Minibinder design against an archaeal DUF86 domain-containing protein

The target was a DUF86 domain-containing protein from Archaea: MDELRLKRYTEKINYIIESIPFISTRFTKEIERRGIYYSIQTSIESLVDLIAMLVKDYGLVVKDDKENIRLLVEHKNLSSEIGERLIKANGLRNILVHRYNGIDDSIILDSIKEITDITEIWLNKIEELINELRSIE

The starting minibinder was: MSERERELLRQQAEDVAELRERAASGELDPEVARMLIAALDVQFRIATALLRIQERLDRAIEEGERR

Here is the predicted structure of the unmutated complex.
């Protein structure tokens, strides 16, 4: 990967960091729940965006979020488990963002724990893949 | 630890402390406070990991530009 492509990753990462909305400590119950959902959304969108960039840089055709995850897992011979966990987490963000009431708090807490775990795994993989692209070129 | 990473840590600590105080005072349901603290932890971990990746990439770009 050339220096211009590395700069694109750096710029995207900086944009994500600056766009992360930290949960407001001012509240009503509705605002607090929306903050939780927004945090989950931000976490997964960051990963999916970086994965799409990697799919393009490995010369694959960028598709939807689920297909991009599977393409990268298959192309780089990654664990299918971590791919399916991220796909499930991506589906959960859509449900949580679009549902307002009736979600059990214990389900939300379990989802937060899983999203934390899979996010850390995938950020490590994303850095490894960026470095691999840099060293090939 | 970078200055940006130190700022994120300080901001997280302040927000966590406020949420804990509001739960202790009864202004905030303790279960909701725990969920908000967990969500802040997710955001902090992601921002910190991304910042470290960016710093490593920036150093690699600088080294390439010197060659």
């Amino acid at each position: 990967m050339d220096e211009l492509r590395l700069k694109r990753y750096t710029e995207k990462i900086n944009y994500i960091i600056e766009s992360i909305p930290f949960i407001s400590t001012r509240f009503t119950k509705e605002i607090e729940r929306r903050g939780i959902y927004y945090s989950i959304q931000t976490s997964i969108e960051s990963l999916v965006d970086l994965i799409a960039m990697l799919v393009k840089d490995y010369g694959l055709v960028v598709k939807d979020d689920k297909e991009n995850i599977r393409l990268l897992v298959e192309h780089k011979n990654l664990s299918s488990e971590i791919g399916e966990r991220l796909i499930k987490a991506n589906g959960l963000r859509n449900i949580l963002v679009h549902r307002y009431n009736g979600i059990d708090d214990s389900i939300i807490l379990d989802s937060i724990k899983e999203i934390t775990d899979i996010t850390e795994i995938w950020l490590n993989k994303i850095e490894e893949l960026i470095n691999e692209l840099r060293s090939i070129e | 630890m970078s200055e940006r990473e130190r700022e994120l840590l300080r901001q997280q600590a302040e927000d966590v402390a406020e949420l804990r105080e509001r739960a202790a005072s009864g202004e905030l349901d303790p279960e909701v406070a725990r969920m908000l603290i967990a969500a802040l932890d997710v955001q902090f971990r992601i921002a910190t990991a991304l910042l470290r990746i960016q710093e490593r990439l920036d150093r690699a770009i600088e080294e390439g530009e010197r060659r």

All structures and outcomes here were computed, and none was confirmed by experiment.

Once p.Gln43Asp + p.Ile46Leu was in the binder, in trial 1, predicted affinity was higher than for the starting design. Both positions lay in the binder's second helix. Gln43 had hydrogen-bonded to the backbone of target Pro21, whereas Asp43 bonded to the backbone of target Phe22 and to Ser39. A short carboxylate is well suited to accepting bonds from a backbone amide and a hydroxyl. Leu46 stayed against target Ser43 and exchanged Thr119 for Ile20 and Thr42. Binder Arg4 and Gln54 lost their hydrogen bonds to target Asn14. Either mutation could have supplied the gain, and both were carried forward.

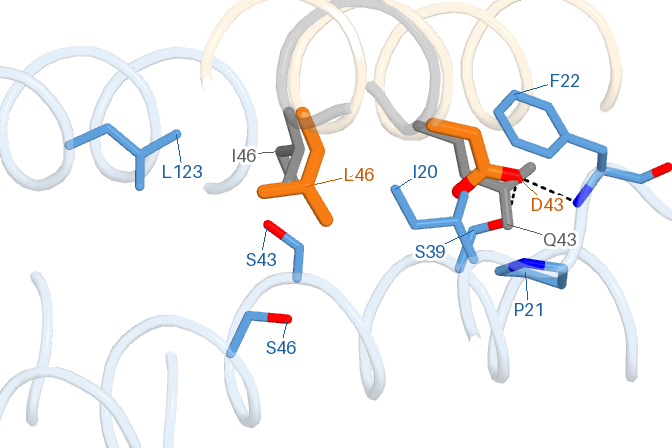
Binder p.Gln43Asp + p.Ile46Leu near target Ile20, Pro21, Phe22, Ser39 and Ser43, with old side chains in gray, new ones in orange and target residues in blue. Here and below, any dashes link polar atoms that lie close in one sampled model; the description keeps to bonds found in a majority of the models.

Trial 2 set p.Arg34Glu + p.Asp58Glu against the best design so far, and predicted binding was about equivalent. In the second helix, Arg34 had only grazed target Leu109, and Glu34 found no lasting partner. Glu58 merely brushed target Thr10, as Asp58 had. Both positions seemed too peripheral to matter in this design, although binder Gln54 regained its bond to target Asn14. The pair was not adopted.

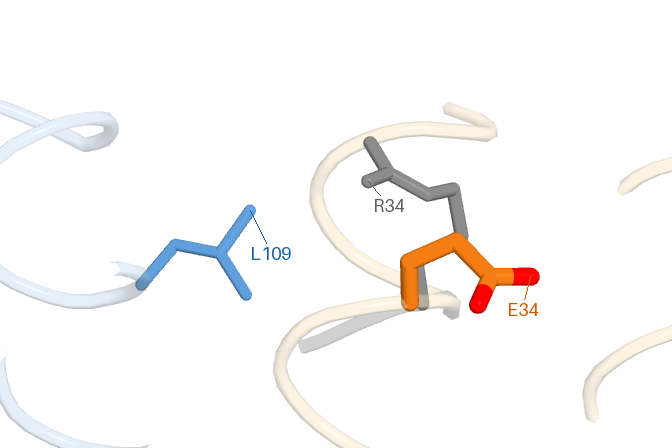
Binder p.Arg34Glu beside target Leu109.

Engineered into the best design so far in trial 3, p.Leu36Gln + p.Phe44Ala greatly loosened predicted binding. From the second helix, Leu36 had rested against target Phe27, Glu32 and Ile36, and Phe44 against target Phe22. The variant could not be placed reliably on the target, so its contacts were unknown. A polar amide and a lone methyl group probably covered this largely hydrophobic surface poorly. Both mutations were dropped.

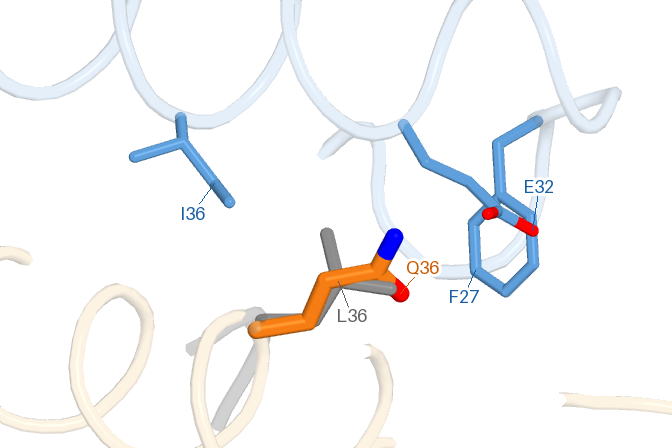
Binder p.Leu36Gln, overlaid on the earlier design's pose, with target Phe27, Glu32 and Ile36.

In trial 4, the p.Leu50Ile variant was compared with the best design so far, and its predicted binding was judged far worse. Binder Leu50, in the second helix, had nestled among Ile13, Ile16 and Ile17 on a target helix. With isoleucine, no dependable binding arrangement emerged. The side chains are equally large and both hydrophobic, so this single mutation pointed to shape: branching next to the backbone presumably fitted the site badly. Leucine stayed.

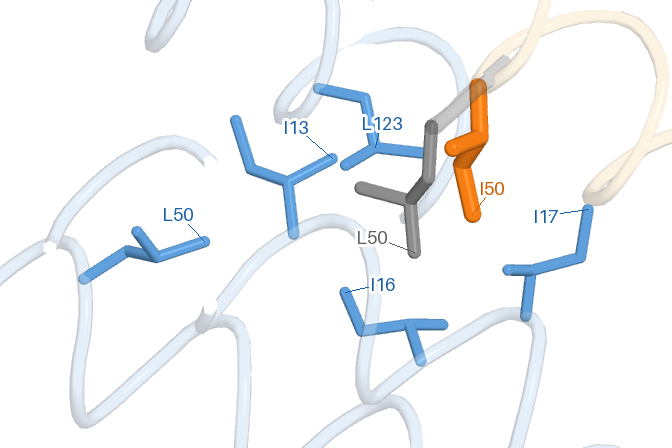
Binder p.Leu50Ile among the target's Ile13, Ile16, Ile17, Leu50 and Leu123.

Trial 5 put p.Ala49Gly in the binder, giving what was predicted to be a better binder than the best design so far. This second-helix position only skimmed target Leu123 before and after, so its own contacts did not explain the gain. Nearby, binder Leu46 reached target Leu123 and binder Val42 reached target Thr116. Farther off, binder Gln11 met target Arg26, while binder Leu57 left target Ile130. Glycine usually costs helix stability, but removing the methyl group may have let the helix settle differently against the target. Gly49 was kept.

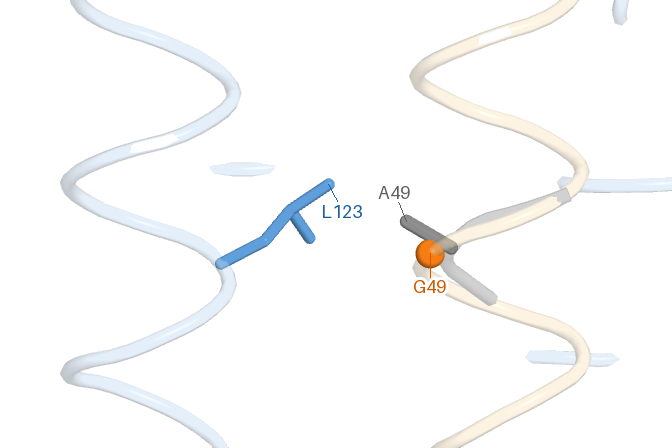
Binder p.Ala49Gly beside target Leu123.

When p.Met35Leu + p.Gln54Ala was modeled in trial 6, the complex with the target was stabilized. Early in the second helix, Met35 had touched target Asp105 and Leu109, and Leu35 added Ile108, a natural partner for a branched hydrophobic side chain. Farther along, Gln54 had leaned on target Ile13 and hydrogen-bonded to Asn14, while Ala54 hardly reached either. That bond was apparently dispensable. Binder Ala47 and Ile53 also picked up target Phe22 and Leu123, respectively. The effects of the mutations could not be separated, and both went forward.

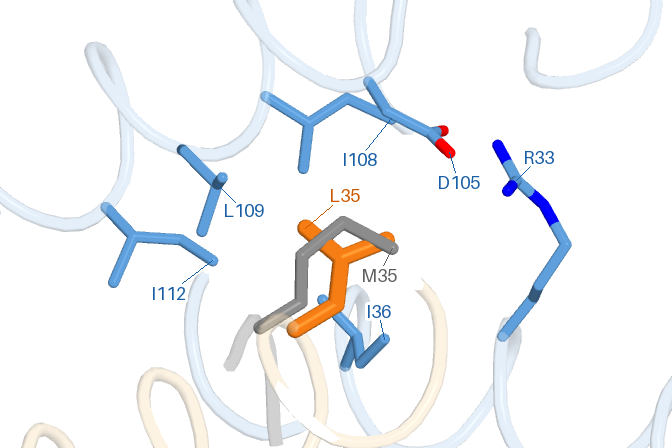
Binder p.Met35Leu with target Ile36, Asp105, Ile108, Leu109 and Ile112.

With p.Ala38Ser + p.Asp43Gly in the sequence in trial 7, expected affinity was far lower. Ala38, in the second helix, had sat against target Ile112, which the more polar serine only grazed. Gly43 gave up the aspartate's hydrogen bonds to target Phe22 and Ser39, along with its fit against the target loop from Ile20 to Phe22. New contacts from binder Gln11 and Asp15 did not compensate. Losing the polar anchor was a plausible cause, though the serine may have contributed. Neither mutation was kept.

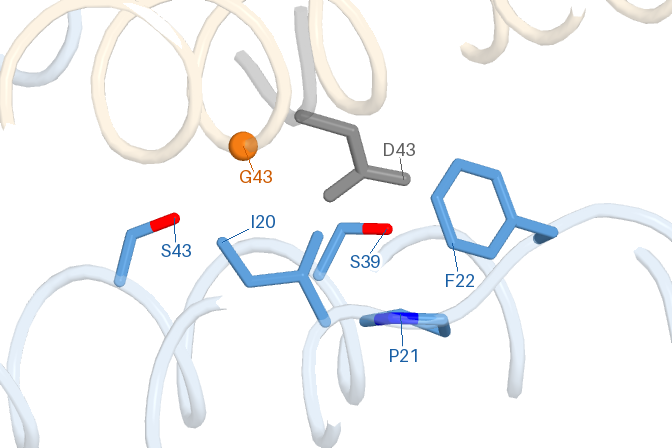
Binder p.Asp43Gly with target Ile20, Pro21, Phe22, Ser39 and Ser43.

Built into the best design so far in trial 8, p.Arg34Trp + p.Ile53Arg sharply weakened predicted binding. Arg34 had been marginal, but Ile53 in the second helix had lain against target Ile13, Leu123 and Glu127. The variant's position on the target was too uncertain to give contacts. Arginine could in principle pair with the glutamate, but putting a charge against the isoleucine and leucine was probably costly. An effect of the bulky tryptophan could not be excluded, and the pair was discarded.

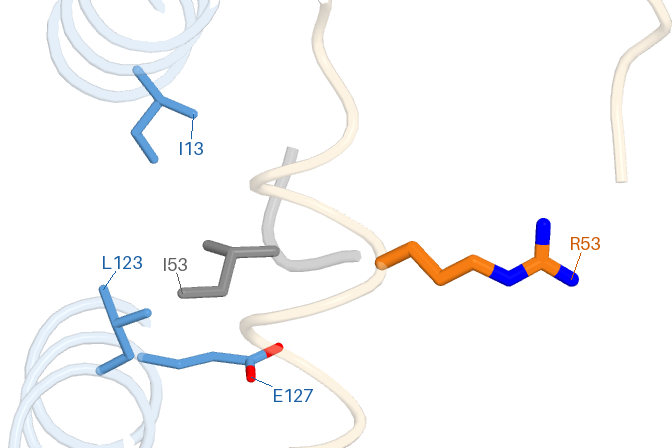
Binder p.Ile53Arg, overlaid on the earlier design's pose, with target Ile13, Leu123 and Glu127.

In trial 9, p.Arg34Glu + p.Asp58Glu was assessed again, on the updated best design so far, and its predicted binding was judged better. Glu34 again had no steady partner, but Glu58 now lay against target Thr10, plausibly thanks to its longer reach. Binder Glu18 also settled against target Thr25, and binder Val42 against target Ser39. Since trial 2 the binder had acquired Leu35, Gly49 and Ala54, so the value of the pair appeared to depend on the surrounding sequence. Both glutamates were retained.

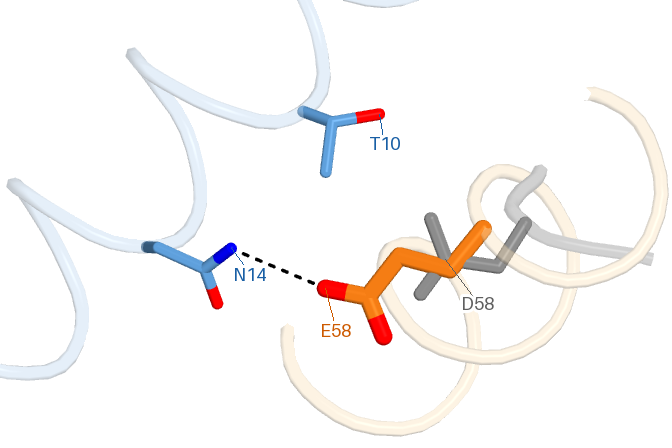
Binder p.Asp58Glu with target Thr10 and Asn14.

With p.Leu35Ile + p.Phe44Ser, the binder of trial 10 was expected to be much poorer than the best design so far. Ile35 kept target Asp105 and Leu109 but traded Ile108 for Ile36. Ser44 scarcely reached target Phe22, and binder Arg22 lost its bond to the backbone of target Thr25. As in trial 3, removing the binder's Phe44 ring accompanied a large loss, suggesting that the aromatic contact mattered, though neither trial isolated it. The variant was set aside.

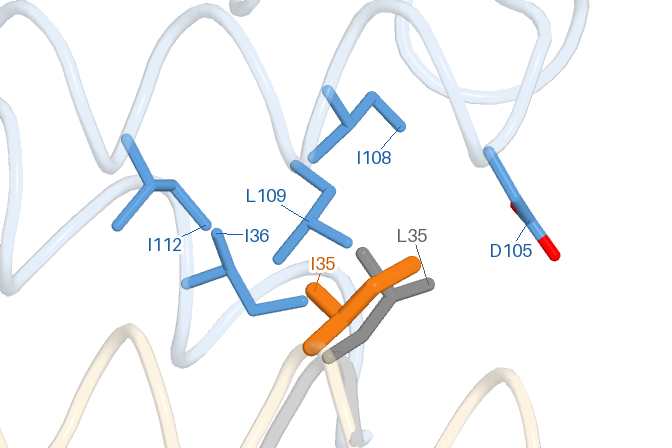
Binder p.Leu35Ile with target Ile36, Asp105, Ile108, Leu109 and Ile112.

Modeling p.Arg45His + p.Ile53Val in trial 11 left the complex strongly destabilized. Midway along the second helix, His45 still touched target Thr116 but lacked the arginine's salt bridge to target Glu120, as expected of a shorter, mostly neutral side chain. Val53 held on to target Ile13 and Glu127 but fell short of Leu123. Binder Glu18 also parted from target Thr25. Lost charge pairing and thinner hydrophobic cover may both have counted, and neither mutation was taken forward.

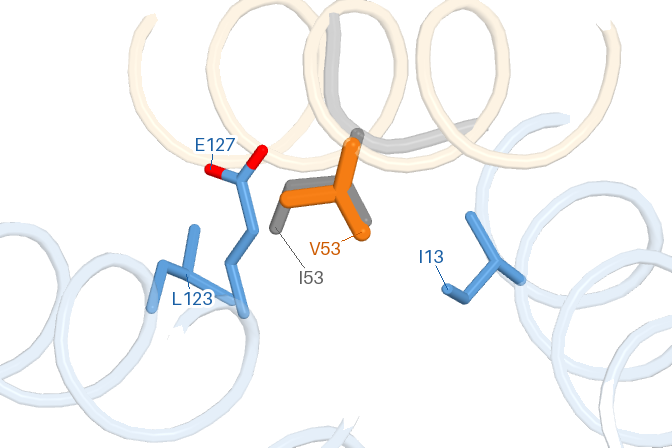
Binder p.Ile53Val with target Ile13, Leu123 and Glu127.

Once p.Leu8Phe + p.Asp41Asn was introduced in trial 12, computed affinity was higher. Position 8, in the binder's first helix, touched target Phe22 before and after, but now offered it an aromatic ring. In the second helix, Asp41 had made no steady contact and Asn41 just brushed target Thr116. Binder Arg45 gained a hydrogen bond to the backbone of that threonine and closer contact with target Glu120. Removing a negative charge one turn away may have freed the arginine to engage the target. Both mutations were kept, with the credit unresolved.

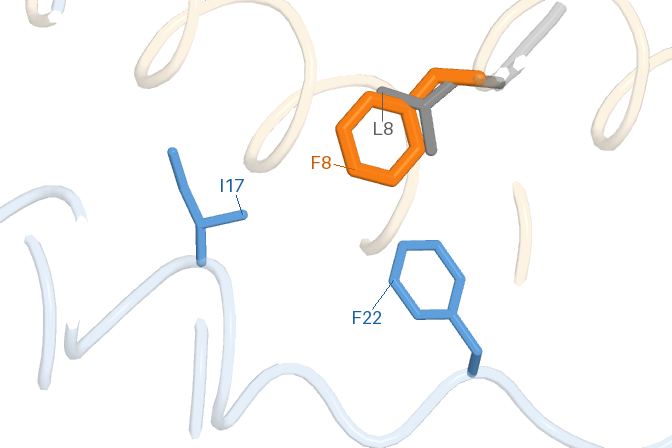
Binder p.Leu8Phe with target Ile17 and Phe22.

Trial 13 compared p.Leu36Ser + p.Leu46Ser with the best design so far, and predicted binding was far weaker. Leu36 had covered target Ile23, Glu32 and Ile36, whereas serine made only glancing contacts. Leu46 had spanned target Ile20, Thr42, Ser43 and Ser46, and its replacement offered just a hydrogen bond to target Ser43. That bond was apparently poor compensation for the lost nonpolar bulk. Both leucines remained.

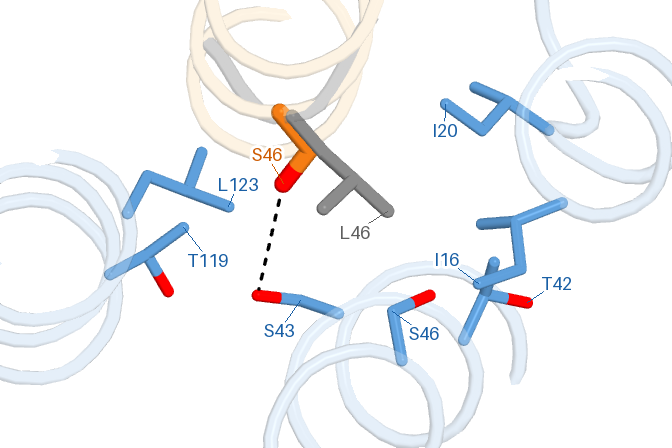
Binder p.Leu46Ser with the target's Ile20, Thr42, Ser43, Ser46 and Leu123.

Added to the best design so far in trial 14, p.Leu35Ile + p.Asp43Asn loosened predicted binding. Ile35 again touched target Ile36, this time at the expense of Leu109. Asn43 hydrogen-bonded to target Ser39, Ser43 and the Pro21 backbone, but no longer to the Phe22 backbone, and binder Phe44 lost target Phe22 as well. Like the original glutamine, this amide bonded to the target's Pro21, hinting that the choice of backbone partner mattered. The isoleucine could also have been responsible, and both mutations were dropped.

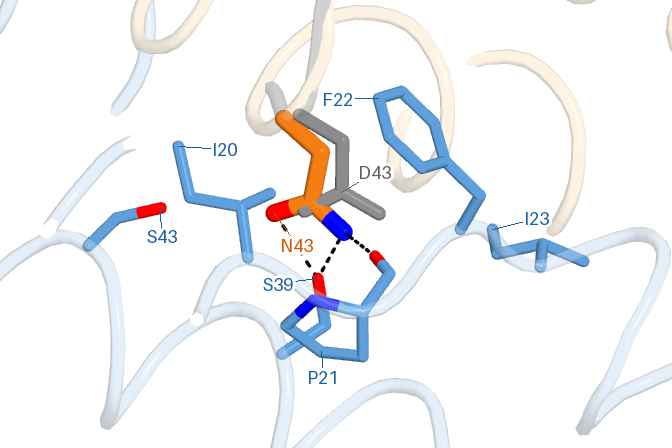
Binder p.Asp43Asn with target Ile20, Pro21, Phe22, Ser39 and Ser43.

The p.Leu35Met + p.Asn41Asp variant of trial 15 was weighed against the best design so far, and its modeled binding was judged far worse. Both mutations restored starting residues. Met35 touched target Ile36 in place of Leu109. Asp41 only brushed target Thr116, as the asparagine had, yet binder Arg45 lost the backbone bond and close contact it had gained in trial 12. This fitted an indirect role for position 41 without proving it. Leu35 and Asn41 stayed in the binder.

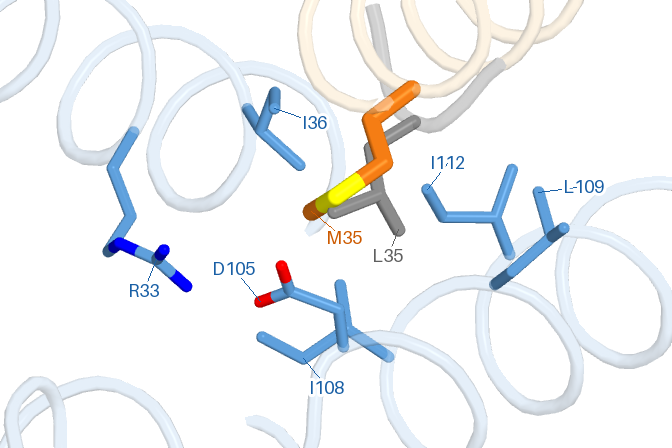
Binder p.Leu35Met with target Ile36, Asp105, Ile108, Leu109 and Ile112.

Trial 16 placed p.Glu34Asp + p.Ala54Leu in the binder, which was predicted to bind more poorly than the best design so far. Position 34 remained at the fringe of target Leu109. Leu54 pressed against target Thr10, Ile13 and Asn14, which alanine had hardly reached, but binder Leu36 and Leu40 both lost target Ile23. Extra bulk at one end of the helix may have disturbed its seating at the other. The pair was not kept.

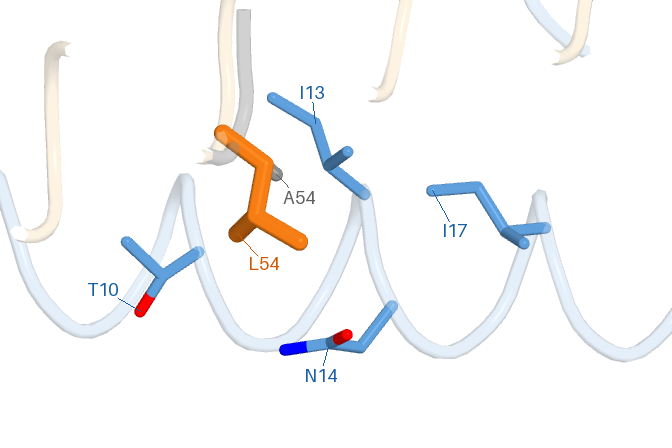
Binder p.Ala54Leu with target Thr10, Ile13, Asn14 and Ile17.

When p.Phe8Leu + p.Leu9Arg was modeled in trial 17, the complex was greatly destabilized. Leu8 still touched target Phe22, and its first-helix neighbor at position 9 had no steady target contact as either residue. Elsewhere, binder Phe44 left target Phe22, and binder Glu18 and Arg45 lost hydrogen bonds to target Thr25 and Thr116, respectively. Contacts at the mutated sites did not explain so large a loss, though the missing ring or the new charge may have shifted the binder's helices. Neither mutation was adopted.

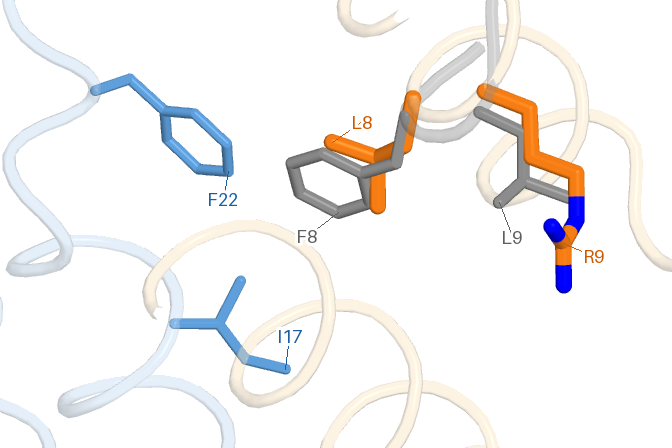
Binder p.Phe8Leu + p.Leu9Arg with target Ile17 and Phe22.

The best design overall came from trial 12. It carried p.Leu8Phe + p.Arg34Glu + p.Met35Leu + p.Asp41Asn + p.Gln43Asp + p.Ile46Leu + p.Ala49Gly + p.Gln54Ala + p.Asp58Glu. Its interface was modeled with confidence, and its predicted binding was far better than that of the starting design.

Its sequence was: MSEREREFLRQQAEDVAELRERAASGELDPEVAELLIAALNVDFRLATGLLRIAERLERAIEEGERR

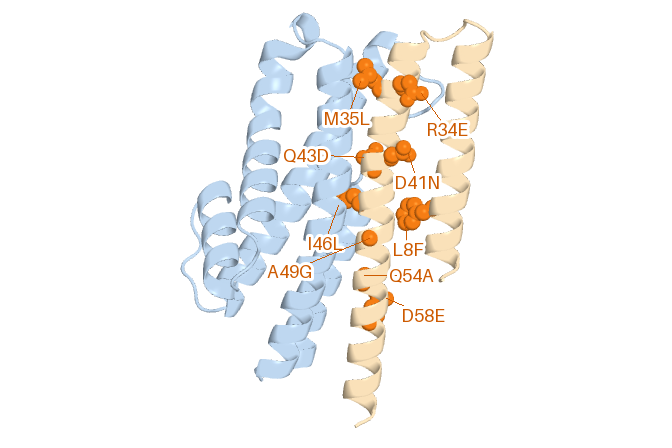
The whole final complex, with the target in pale blue, the binder in pale orange and side chains that differ from the start as orange spheres.

For this target, the predictions favored a hydrophobic face along the binder's second helix: Leu35 against target Ile108 and Leu109, Leu36 against target Ile23 and Ile36, Ala38 against target Ile112, Leu46 against target Ile20, and Leu50 and Ile53 against the target patch around Ile13 and Leu123. They also favored aromatic rings at binder positions 8 and 44 beside target Phe22. The preferred polar contacts joined binder Asp43 to target Ser39 and the Phe22 backbone, and binder Arg45 to target Glu120, with neutral Asn41 nearby on the binder. At the edges, binder Glu18 and Arg22 held target Thr25, while binder Arg56, Glu58 and Glu65 met target Glu127, Thr10 and Lys7, respectively. Small side chains were preferred at binder positions 49 and 54.

Only binder positions 49 and 50 were tested alone, so the other preferences remained inferences. The predictions argued against isoleucine at binder position 35 or 50, small or polar replacements at 36, 44, 46 and 53, giving up the charge at 43 or 45, and adding bulk at 54.